# Mutating a minibinder against a polymerase nucleotidyl transferase domain

Our target is a polymerase nucleotidyl transferase domain-containing protein from Thermodesulfobacteriales.

Target sequence: MANNNKWTQKLRKLLNEFCEKNKVEEVEVYLFGSRAWGKPMRASDFDLVIKGPSYIISELREFLEESTFPYEVDVVWWEELSDELRKKILTQGEKWI

Starting binder sequence: SLPESLRRLLARGEAFIRENYPGDEKLLRRLRRAIAGADDDPDHREILAPVFTPAEAERFYRYQAQ

In silico complex, binder last:
């Protein structure tokens, strides 16, 4: 949890910019993993799951790679997750969009 | 524009990384991105949180104090 508030807010802003630029509608984005329910380390990735059309995954990865965001952001598609992880995300994750 | 304090932080950070982690271009890139993405924020420890573990950060701050 140490000192991630600034960078968390920057990532959320980047996600909103992505959605506006690409006119993305009908998607949900959840934060999961150590930053949502664990104890993140200094270089811990942000784990994001996208609930929406699969083409958004590669588009978002490219957008983030081209940004100045310093952390790794692991973007996964909702349809690739196990039922167990989906349930955990819905109960213990953070819905960002 | 990059404030003078952040320019100094970048220069000292690059020197520290080159001396202590020679050839780690991924870490240099992470430092450059953290500095470039920082606002006019006086909290340099927060800016460098993506770059250094707490132990590395302590070593870096001792390096800066010399």
């Amino acid at each position: 949890m140490a000192n991630n508030n600034k960078w968390t807010q920057k990532l959320r802003k980047l996600l909103n910019e992505f959605c506006e630029k690409n006119k993305v509608e009908e998607v949900e984005v959840y934060l999961f993993g150590s930053r949502a329910w664990g104890k993140p380390m200094r270089a811990s990735d942000f784990d994001l799951v996208i609930k929406g059309p699969s083409y958004i995954i590669s588009e978002l990865r490219e957008f983030l790679e081209e940004s100045t965001f310093p952390y790794e952001v692991d973007v996964v598609w909702w349809e690739e997750l196990s039922d167990e992880l989906r349930k955990k995300i819905l109960t213990q994750g953070e819905k960002w969009i | 524009s990059l404030p003078e304090s952040l320019r100094r932080l970048l220069a000292r950070g690059e020197a520290f990384i080159r001396e202590n982690y020679p050839g780690d271009e991924k870490l240099l890139r992470r430092l450059r991105r953290a500095i470039a993405g920082a606002d006019d924020d006086p909290d340099h420890r927060e800016i460098l949180a993506p770059v250094f573990t707490p132990a590395e950060a302590e070593r870096f701050y001792r390096y800066q104090a010399q």

Every structure and every effect on binding here is a computer prediction, with nothing measured in the lab.

## Helix 2 and the target's loop around Pro70

We begin with R30V, R33L and V51K in the binder. Arg30 and Arg33, on helix 2, both lie against the target's Pro70, and Arg33 also hydrogen bonds to the backbone of target Glu65 and Phe69. On helix 3, the backbone of Val51 bonds to target Arg42.

This mutant is predicted to be very harmful, and the model cannot place it reliably. Valine and leucine lack arginine's reach and hydrogen-bond donors, which may be the trouble, though we cannot single out one mutation.

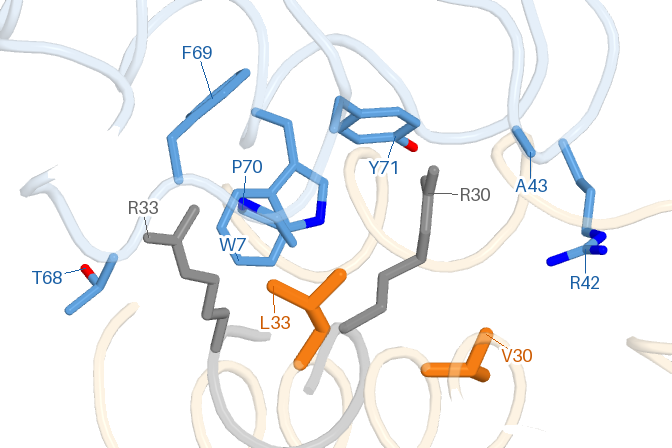
R33L and R30V overlaid on the earlier pose, with old side chains in gray, new ones in orange and target residues, including Phe69 and Pro70, in blue. Each close-up shows one of several predicted models, with close polar atoms joined by dashes; the discussion ignores those that don't recur across predictions.

Back at the starting design, we try R30A, A36N and E46R. Besides Arg30, this replaces Ala36, which grazes target Thr68, and Glu46 on helix 3. Glu46 leans on target Lys6 and bonds to its backbone, while its own backbone bonds to target Trp7.

Again the combination is predicted to be very harmful, with no dependable binding position. Perhaps an arginine at 46 repels the target's nearby lysines, and shortening Arg30 may add to the damage.

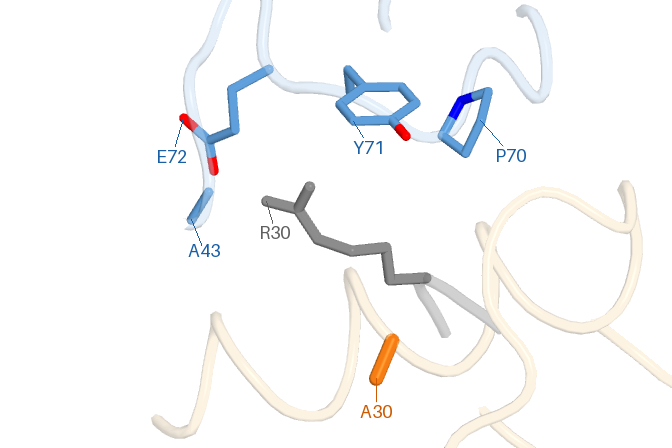
R30A beside target Ala43, Pro70, Tyr71 and Glu72.

## Where helices 2 and 3 meet the target

Now consider G37S, A49P and F52W. The backbone of the binder's Gly37 hydrogen bonds to target Lys10. Ala49 brushes target Arg42 and Tyr71, and Phe52, in the loop after helix 3, only skims that arginine.

The prediction is that these mutations are harmful, and the complex is too uncertain to read contacts from. Proline has no backbone NH to donate, so one possibility is that it distorts helix 3.

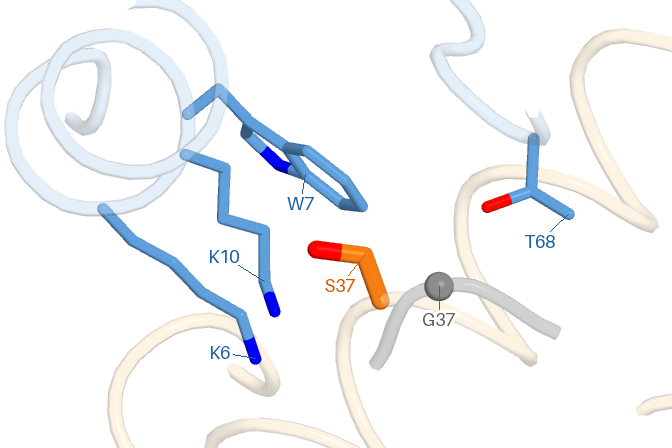
G37S superimposed on the earlier pose, near target Lys6, Trp7, Lys10 and Thr68.

Next come A34V, E46I and F52M. The binder's Ala34 nestles against target Trp7 and Pro70, Glu46 meets Lys6 and Trp7, and Phe52 hardly reaches Arg42.

Together they are predicted to be highly harmful, leaving no trustworthy arrangement of the chains. Valine and isoleucine branch close to the backbone, which can be awkward in a helix, and valine may crowd a space that suits alanine.

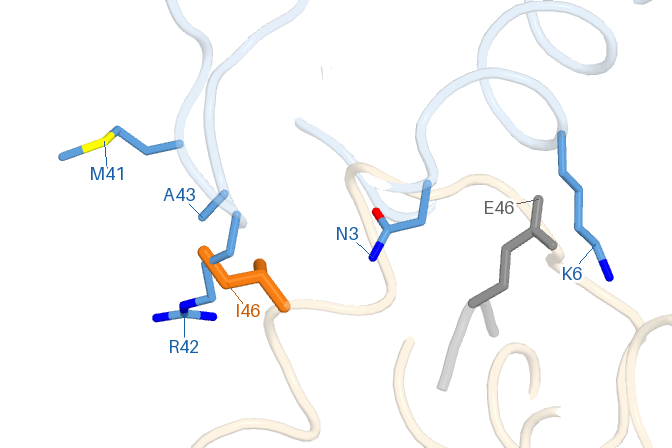
E46I overlaid on the earlier pose, with target Asn3, Lys6 and Arg42.

What about A34Q, D39S and R45V? Along with Ala34 and its contacts to Trp7 and Pro70, we replace Asp39, a binder loop residue that forms a salt bridge with target Lys10. The binder's Arg45 has no lasting contact with the target.

This set is also predicted to be very harmful, and its docking is unresolved. Serine cannot supply the charge for the bridge. And since glutamine, like valine, is larger than alanine, crowding at 34 is again a plausible cause.

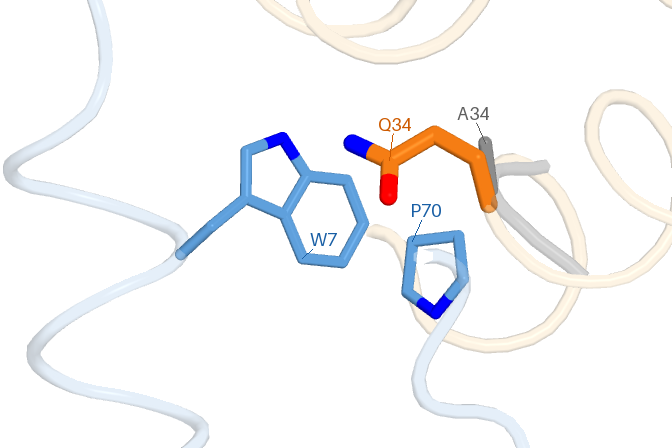
A34Q set onto the earlier pose, beside target Trp7 and Pro70.

We move to K26R, R30I and P50Q. The binder's Lys26, on helix 2, just reaches target Glu72, and Arg30 rests on Pro70. Pro50, on helix 3, sits among the rings of target Trp7, Pro70 and Tyr71.

Here the predicted effect is severely harmful, with no credible bound structure. A compact proline fits well against aromatic rings, and a flexible, polar glutamine may fit poorly, but the loss of Arg30 could equally be responsible.

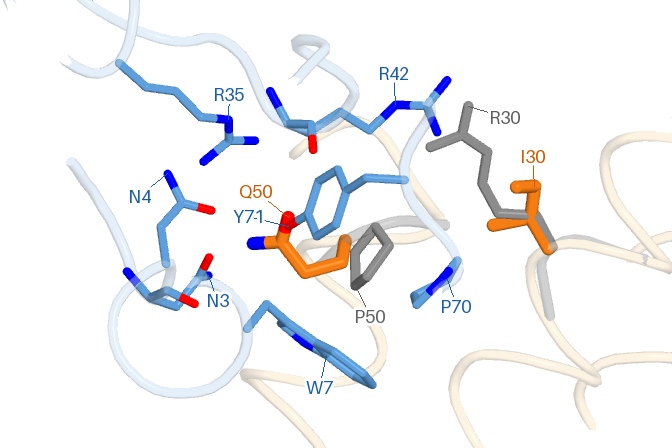
P50Q and R30I overlaid on the earlier pose, with target Trp7, Arg42, Pro70 and Tyr71.

## Around the target's Lys6 and Lys10

Still on the starting design, D39E and E46D lengthen one acidic side chain and shorten another. Asp39 pairs with target Lys10, while Glu46 contacts Lys6 and Trp7.

The pair is predicted to be harmless but brings no gain, so we leave it behind. Asp46 forms a salt bridge with Lys6, and Glu39 finds no regular partner. Elsewhere, the binder's Arg30 bridges to target Asp45 and its Arg33 to target Glu65. The gains and losses appear to cancel.

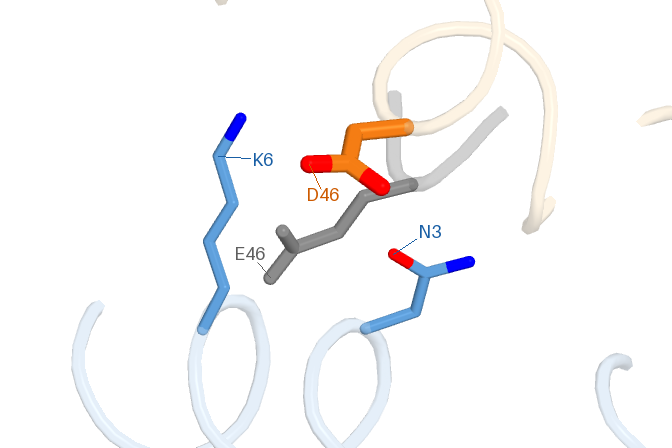
E46D next to target Asn3 and Lys6.

Take R30I with E46A. Both shorten a charged binder residue and make it nonpolar, one beside target Pro70 and the other beside Lys6 and Trp7.

The model predicts this to be very harmful and settles on no clear complex. Every mutant that has replaced Arg30 so far has fared this badly, which makes it a suspect, but it has always changed alongside something else.

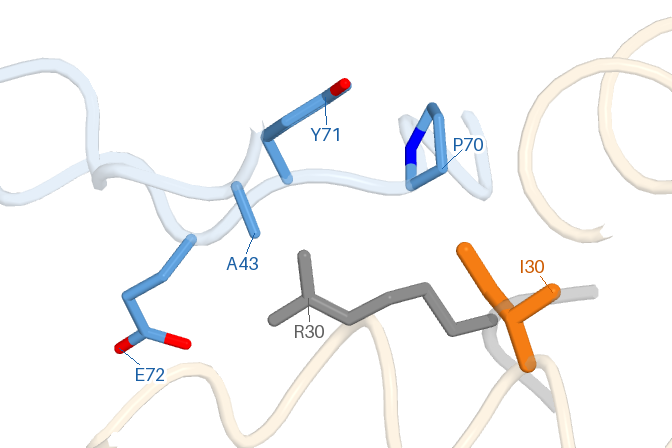
R30I with target Ala43, Pro70, Tyr71 and Glu72.

Then we have E46T and T53A. Glu46 again gives up its place against target Lys6 and Trp7, and Thr53, in the binder's loop after helix 3, lies along target Arg42.

These are predicted to be harmless, essentially neutral, and the starting design stays. Thr46 keeps the contact with Lys6 and the backbone bond to Trp7, and it hydrogen bonds to target Asn3. Ala53 still meets Arg42. Position 46 apparently does not need a negative charge, and branching alone does not seem to rule a residue out there.

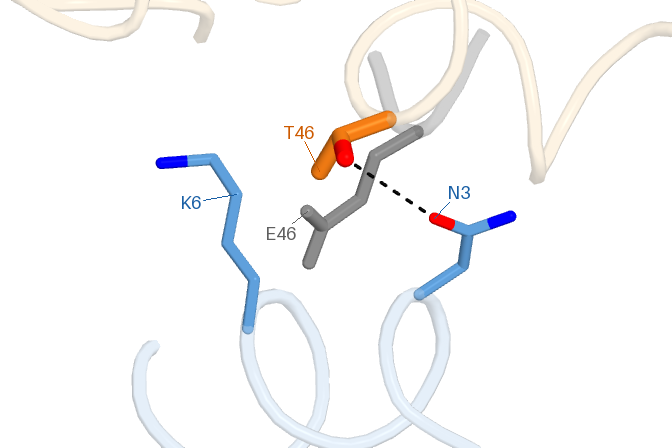
E46T near target Asn3 and Lys6.

Our next mutant combines I35V, D39E and E46F. The binder's Ile35, on helix 2, makes no consistent target contact. Asp39 bridges to Lys10, and Glu46 touches Lys6 and Trp7.

This one is predicted to be helpful, and it becomes the best design so far, with all three mutations carried forward. Phe46 spreads across target Asn3, Lys6, Trp7 and Lys10, keeping the backbone bond to Trp7. Neither Val35 nor Glu39 holds a contact. The binder's Arg30 gains a bridge to target Asp45, and Arg33 a bond to the backbone of target Leu64.

Why might a ring suit a charged patch? Lysine has a long hydrocarbon stem, and those stems, together with tryptophan, offer a nonpolar surface. That makes Phe46 a likely contributor, although this mutant does not isolate it.

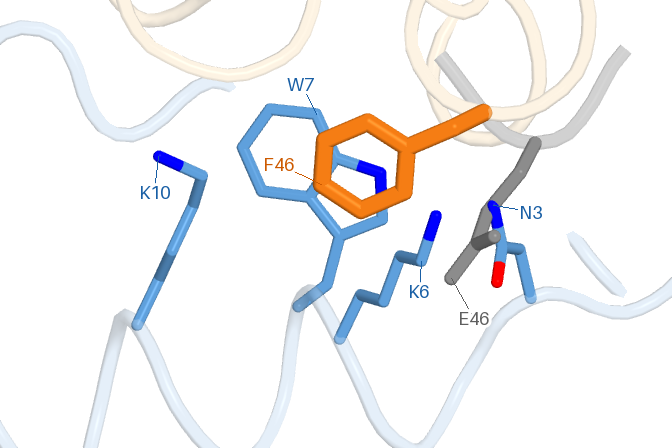
E46F among target Asn3, Lys6, Trp7 and Lys10.

## The target's Asp45, its Pro70 loop and its lysine patch

On this new background we make R30A alone. The binder's Arg30 now hydrogen bonds to the backbone of target Ala43, pairs with target Asp45 and lies on Pro70.

By itself, this mutation is predicted to be very harmful, and the binder no longer has a well-defined position. Arginine presumably does two jobs, with its stem covering the proline and its charged tip reaching the polar partners. Alanine, valine and isoleucine all lack that tip, which would fit the earlier results too.

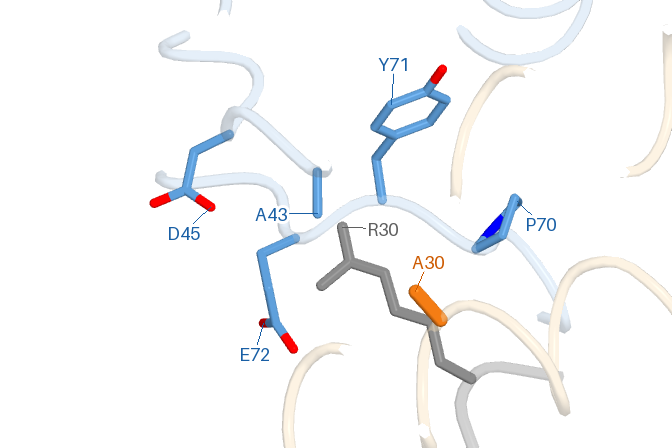
R30A with target Ala43, Asp45 and Pro70.

Now for R33M and F46H. The binder's Arg33 bonds to the backbone of target Leu64, Glu65, Ser67 and Phe69, and rests against Thr68 and Pro70. Phe46 covers Asn3, Lys6, Trp7 and Lys10.

The double mutant is predicted to be strongly harmful, without a reliable structure to inspect. Methionine is long but cannot donate hydrogen bonds to backbone carbonyls, and histidine is smaller and more polar than phenylalanine. Either could matter.

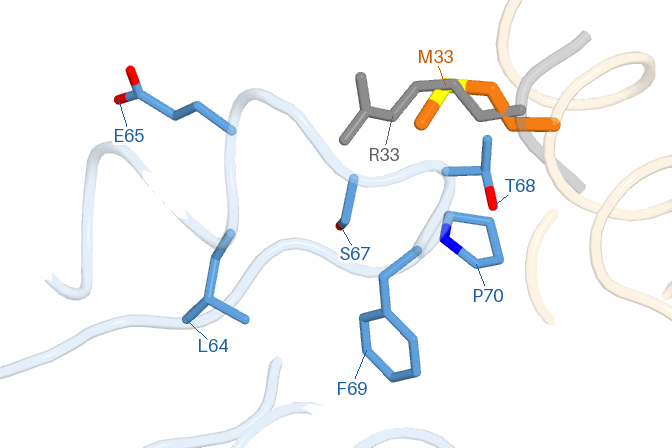
R33M beside target Leu64, Glu65, Ser67, Thr68, Phe69 and Pro70.

Here is K26R on its own. In the best design so far, the binder's Lys26 has no persistent contact with the target.

The swap is predicted to be helpful, and we keep it. Arg26 makes only a glancing contact with target Glu72, while Arg33 loses its bond to Leu64, so the contacts do not really explain the gain. It does suggest that K26R was not the problem when it accompanied R30I and P50Q.

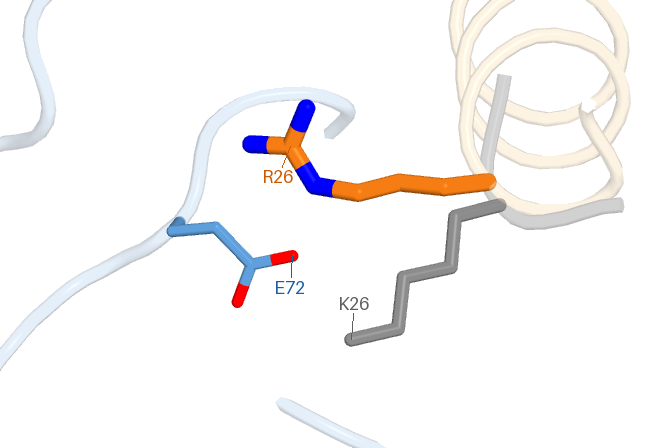
K26R near target Glu72.

With Arg26 in place, we try F46D. The binder's Phe46 lies over target Lys6, Trp7 and Lys10, with its backbone bonded to Trp7.

A very harmful effect is predicted. Asp46 holds no stable contact, and the binder's Ala34 comes away from Trp7, although its Arg29 picks up a salt bridge with target Glu72. Aspartate was tolerated earlier, but there it replaced glutamate. Here it replaces a ring, and a small acid probably cannot make up for the lost nonpolar coverage.

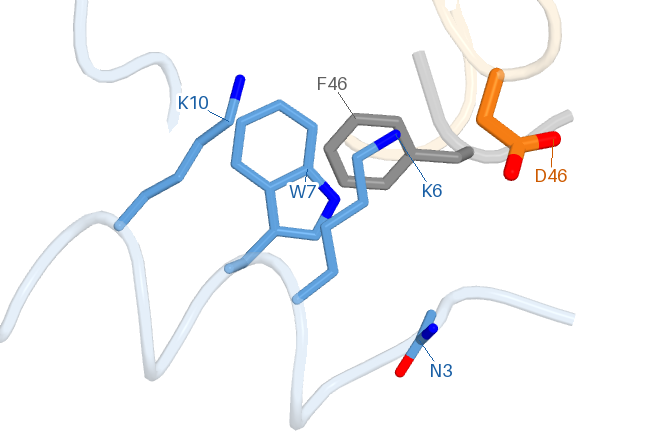
F46D with target Asn3, Lys6, Trp7 and Lys10.

Another mutant pairs R33I with F46Y. The binder's Arg33 bonds to the backbone of target Glu65, Ser67 and Phe69 and lies along Thr68, Phe69 and Pro70. Phe46 sits on the lysines and Trp7.

This too is predicted to be very harmful, and the placement is uncertain. Tyrosine keeps the ring, whereas isoleucine, like leucine and methionine before it, cannot make arginine's side-chain hydrogen bonds. That points toward position 33, without clearing tyrosine's extra hydroxyl.

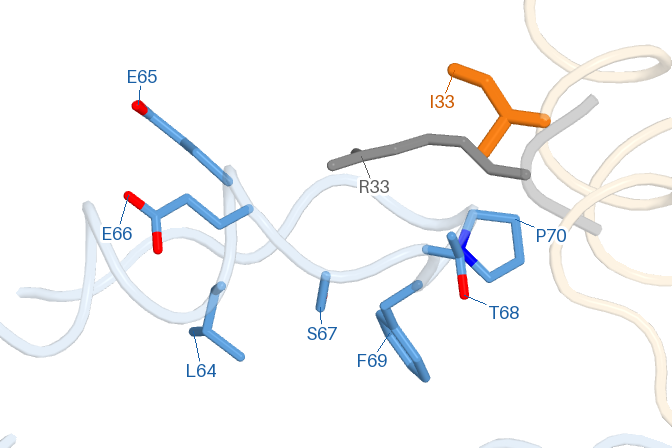
R33I along the target stretch from Leu64 to Pro70.

## The flanks near the target's Thr68 and Trp7

Consider A36K, F46L and A49K. The binder's Ala36 now sits against target Thr68, Phe46 covers Lys6, Trp7 and Lys10, and Ala49 lightly touches Trp7, Arg42 and Tyr71.

The trio is predicted to be extremely harmful, and no convincing complex emerges. Leucine offers less flat surface than phenylalanine, and the added lysines may be unwelcome near the target's own positive charges.

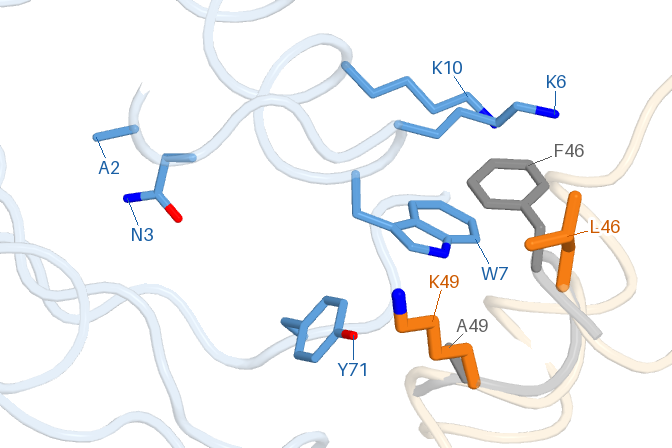
F46L and A49K with target Asn3, Lys6, Trp7, Lys10 and Tyr71.

We revisit two of those positions with F46Q and A49M, replacing the ring on target Lys6, Trp7 and Lys10 and the alanine at the edge of Trp7, Arg42 and Tyr71.

These mutations are predicted to be harmful. Gln46 keeps Lys6 and the backbone bond to Trp7, but no longer lies against Trp7 or Lys10. Met49 reaches Trp7, while the binder's Ala34 loses it. The methionine seemingly does not repay what the ring provided.

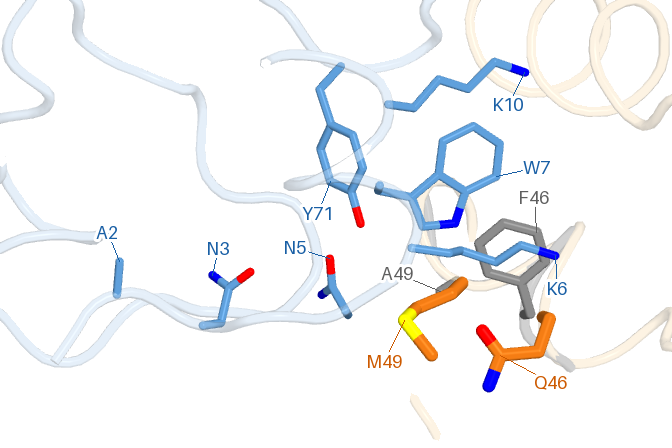
F46Q and A49M near target Lys6, Trp7, Lys10 and Tyr71.

Now take R26A and A36I, both on helix 2. The binder's Arg26 grazes target Glu72, and Ala36 rests on target Thr68.

The model predicts this pair to be helpful, so both mutations stay. Ala26 has no regular target contact, and Ile36 lies against Thr68. The binder's Arg30 settles onto Pro70, while Ala34 loses Trp7. Isoleucine may cover the threonine's methyl group better than alanine does, but we cannot divide the credit. The light touch on Glu72 appears dispensable.

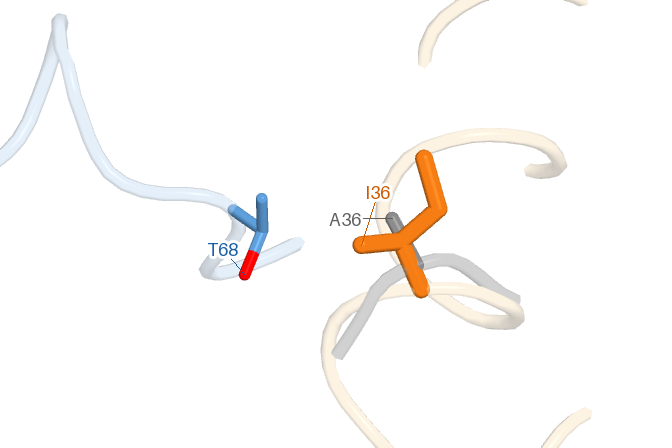
A36I beside target Thr68.

## What this target wants from a binder

That mutant is the best overall, and its predicted binding is far better than the starting design's, with a confidently modelled interface. It carries K26A, I35V, A36I, D39E and E46F.

Final binder sequence: SLPESLRRLLARGEAFIRENYPGDEALLRRLRRAVIGAEDDPDHRFILAPVFTPAEAERFYRYQAQ

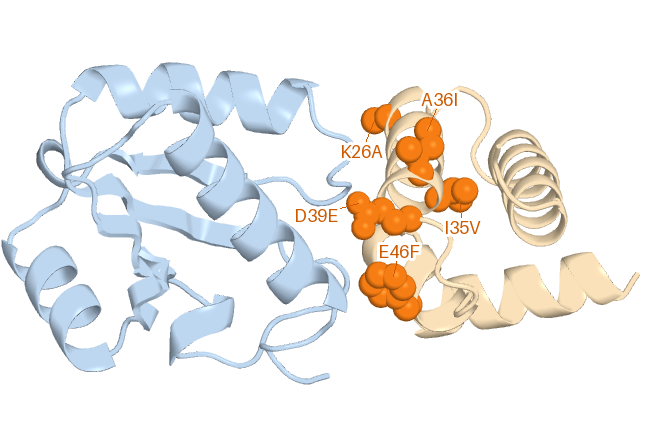
The final complex, with the target in pale blue, the binder in pale orange and side chains that differ from the start as orange spheres.

The predictions favor two arginines on the binder's helix 2. Arg30 links the target's Ala43 backbone, Asp45 and Pro70, and a single mutation supports its importance. Arg33 grips the target backbone at Glu65, Ser67 and Phe69, though it was only ever changed in combination. On helix 3 they favor phenylalanine at 46, lying across target Lys6, Trp7 and Lys10.

Around these, the modelled binder uses compact nonpolar residues, with Ala34 on target Pro70, Ala38 on Trp7, Pro50 among Trp7, Pro70 and Tyr71, and Ile36 on Thr68. Complementary charges complete the interface. The binder's Arg29 pairs with target Glu65, Asp41 with Lys6, and Glu39, in this final structure, with Lys10.

Above all, the predictions argue against nonpolar replacements for either arginine and against trading the ring at 46 for a small or polar side chain. More tentatively, since the evidence comes from combined mutations, they discourage enlarging Ala34, replacing Pro50, putting proline at 49, or adding positive charge near the target's lysines and Arg42.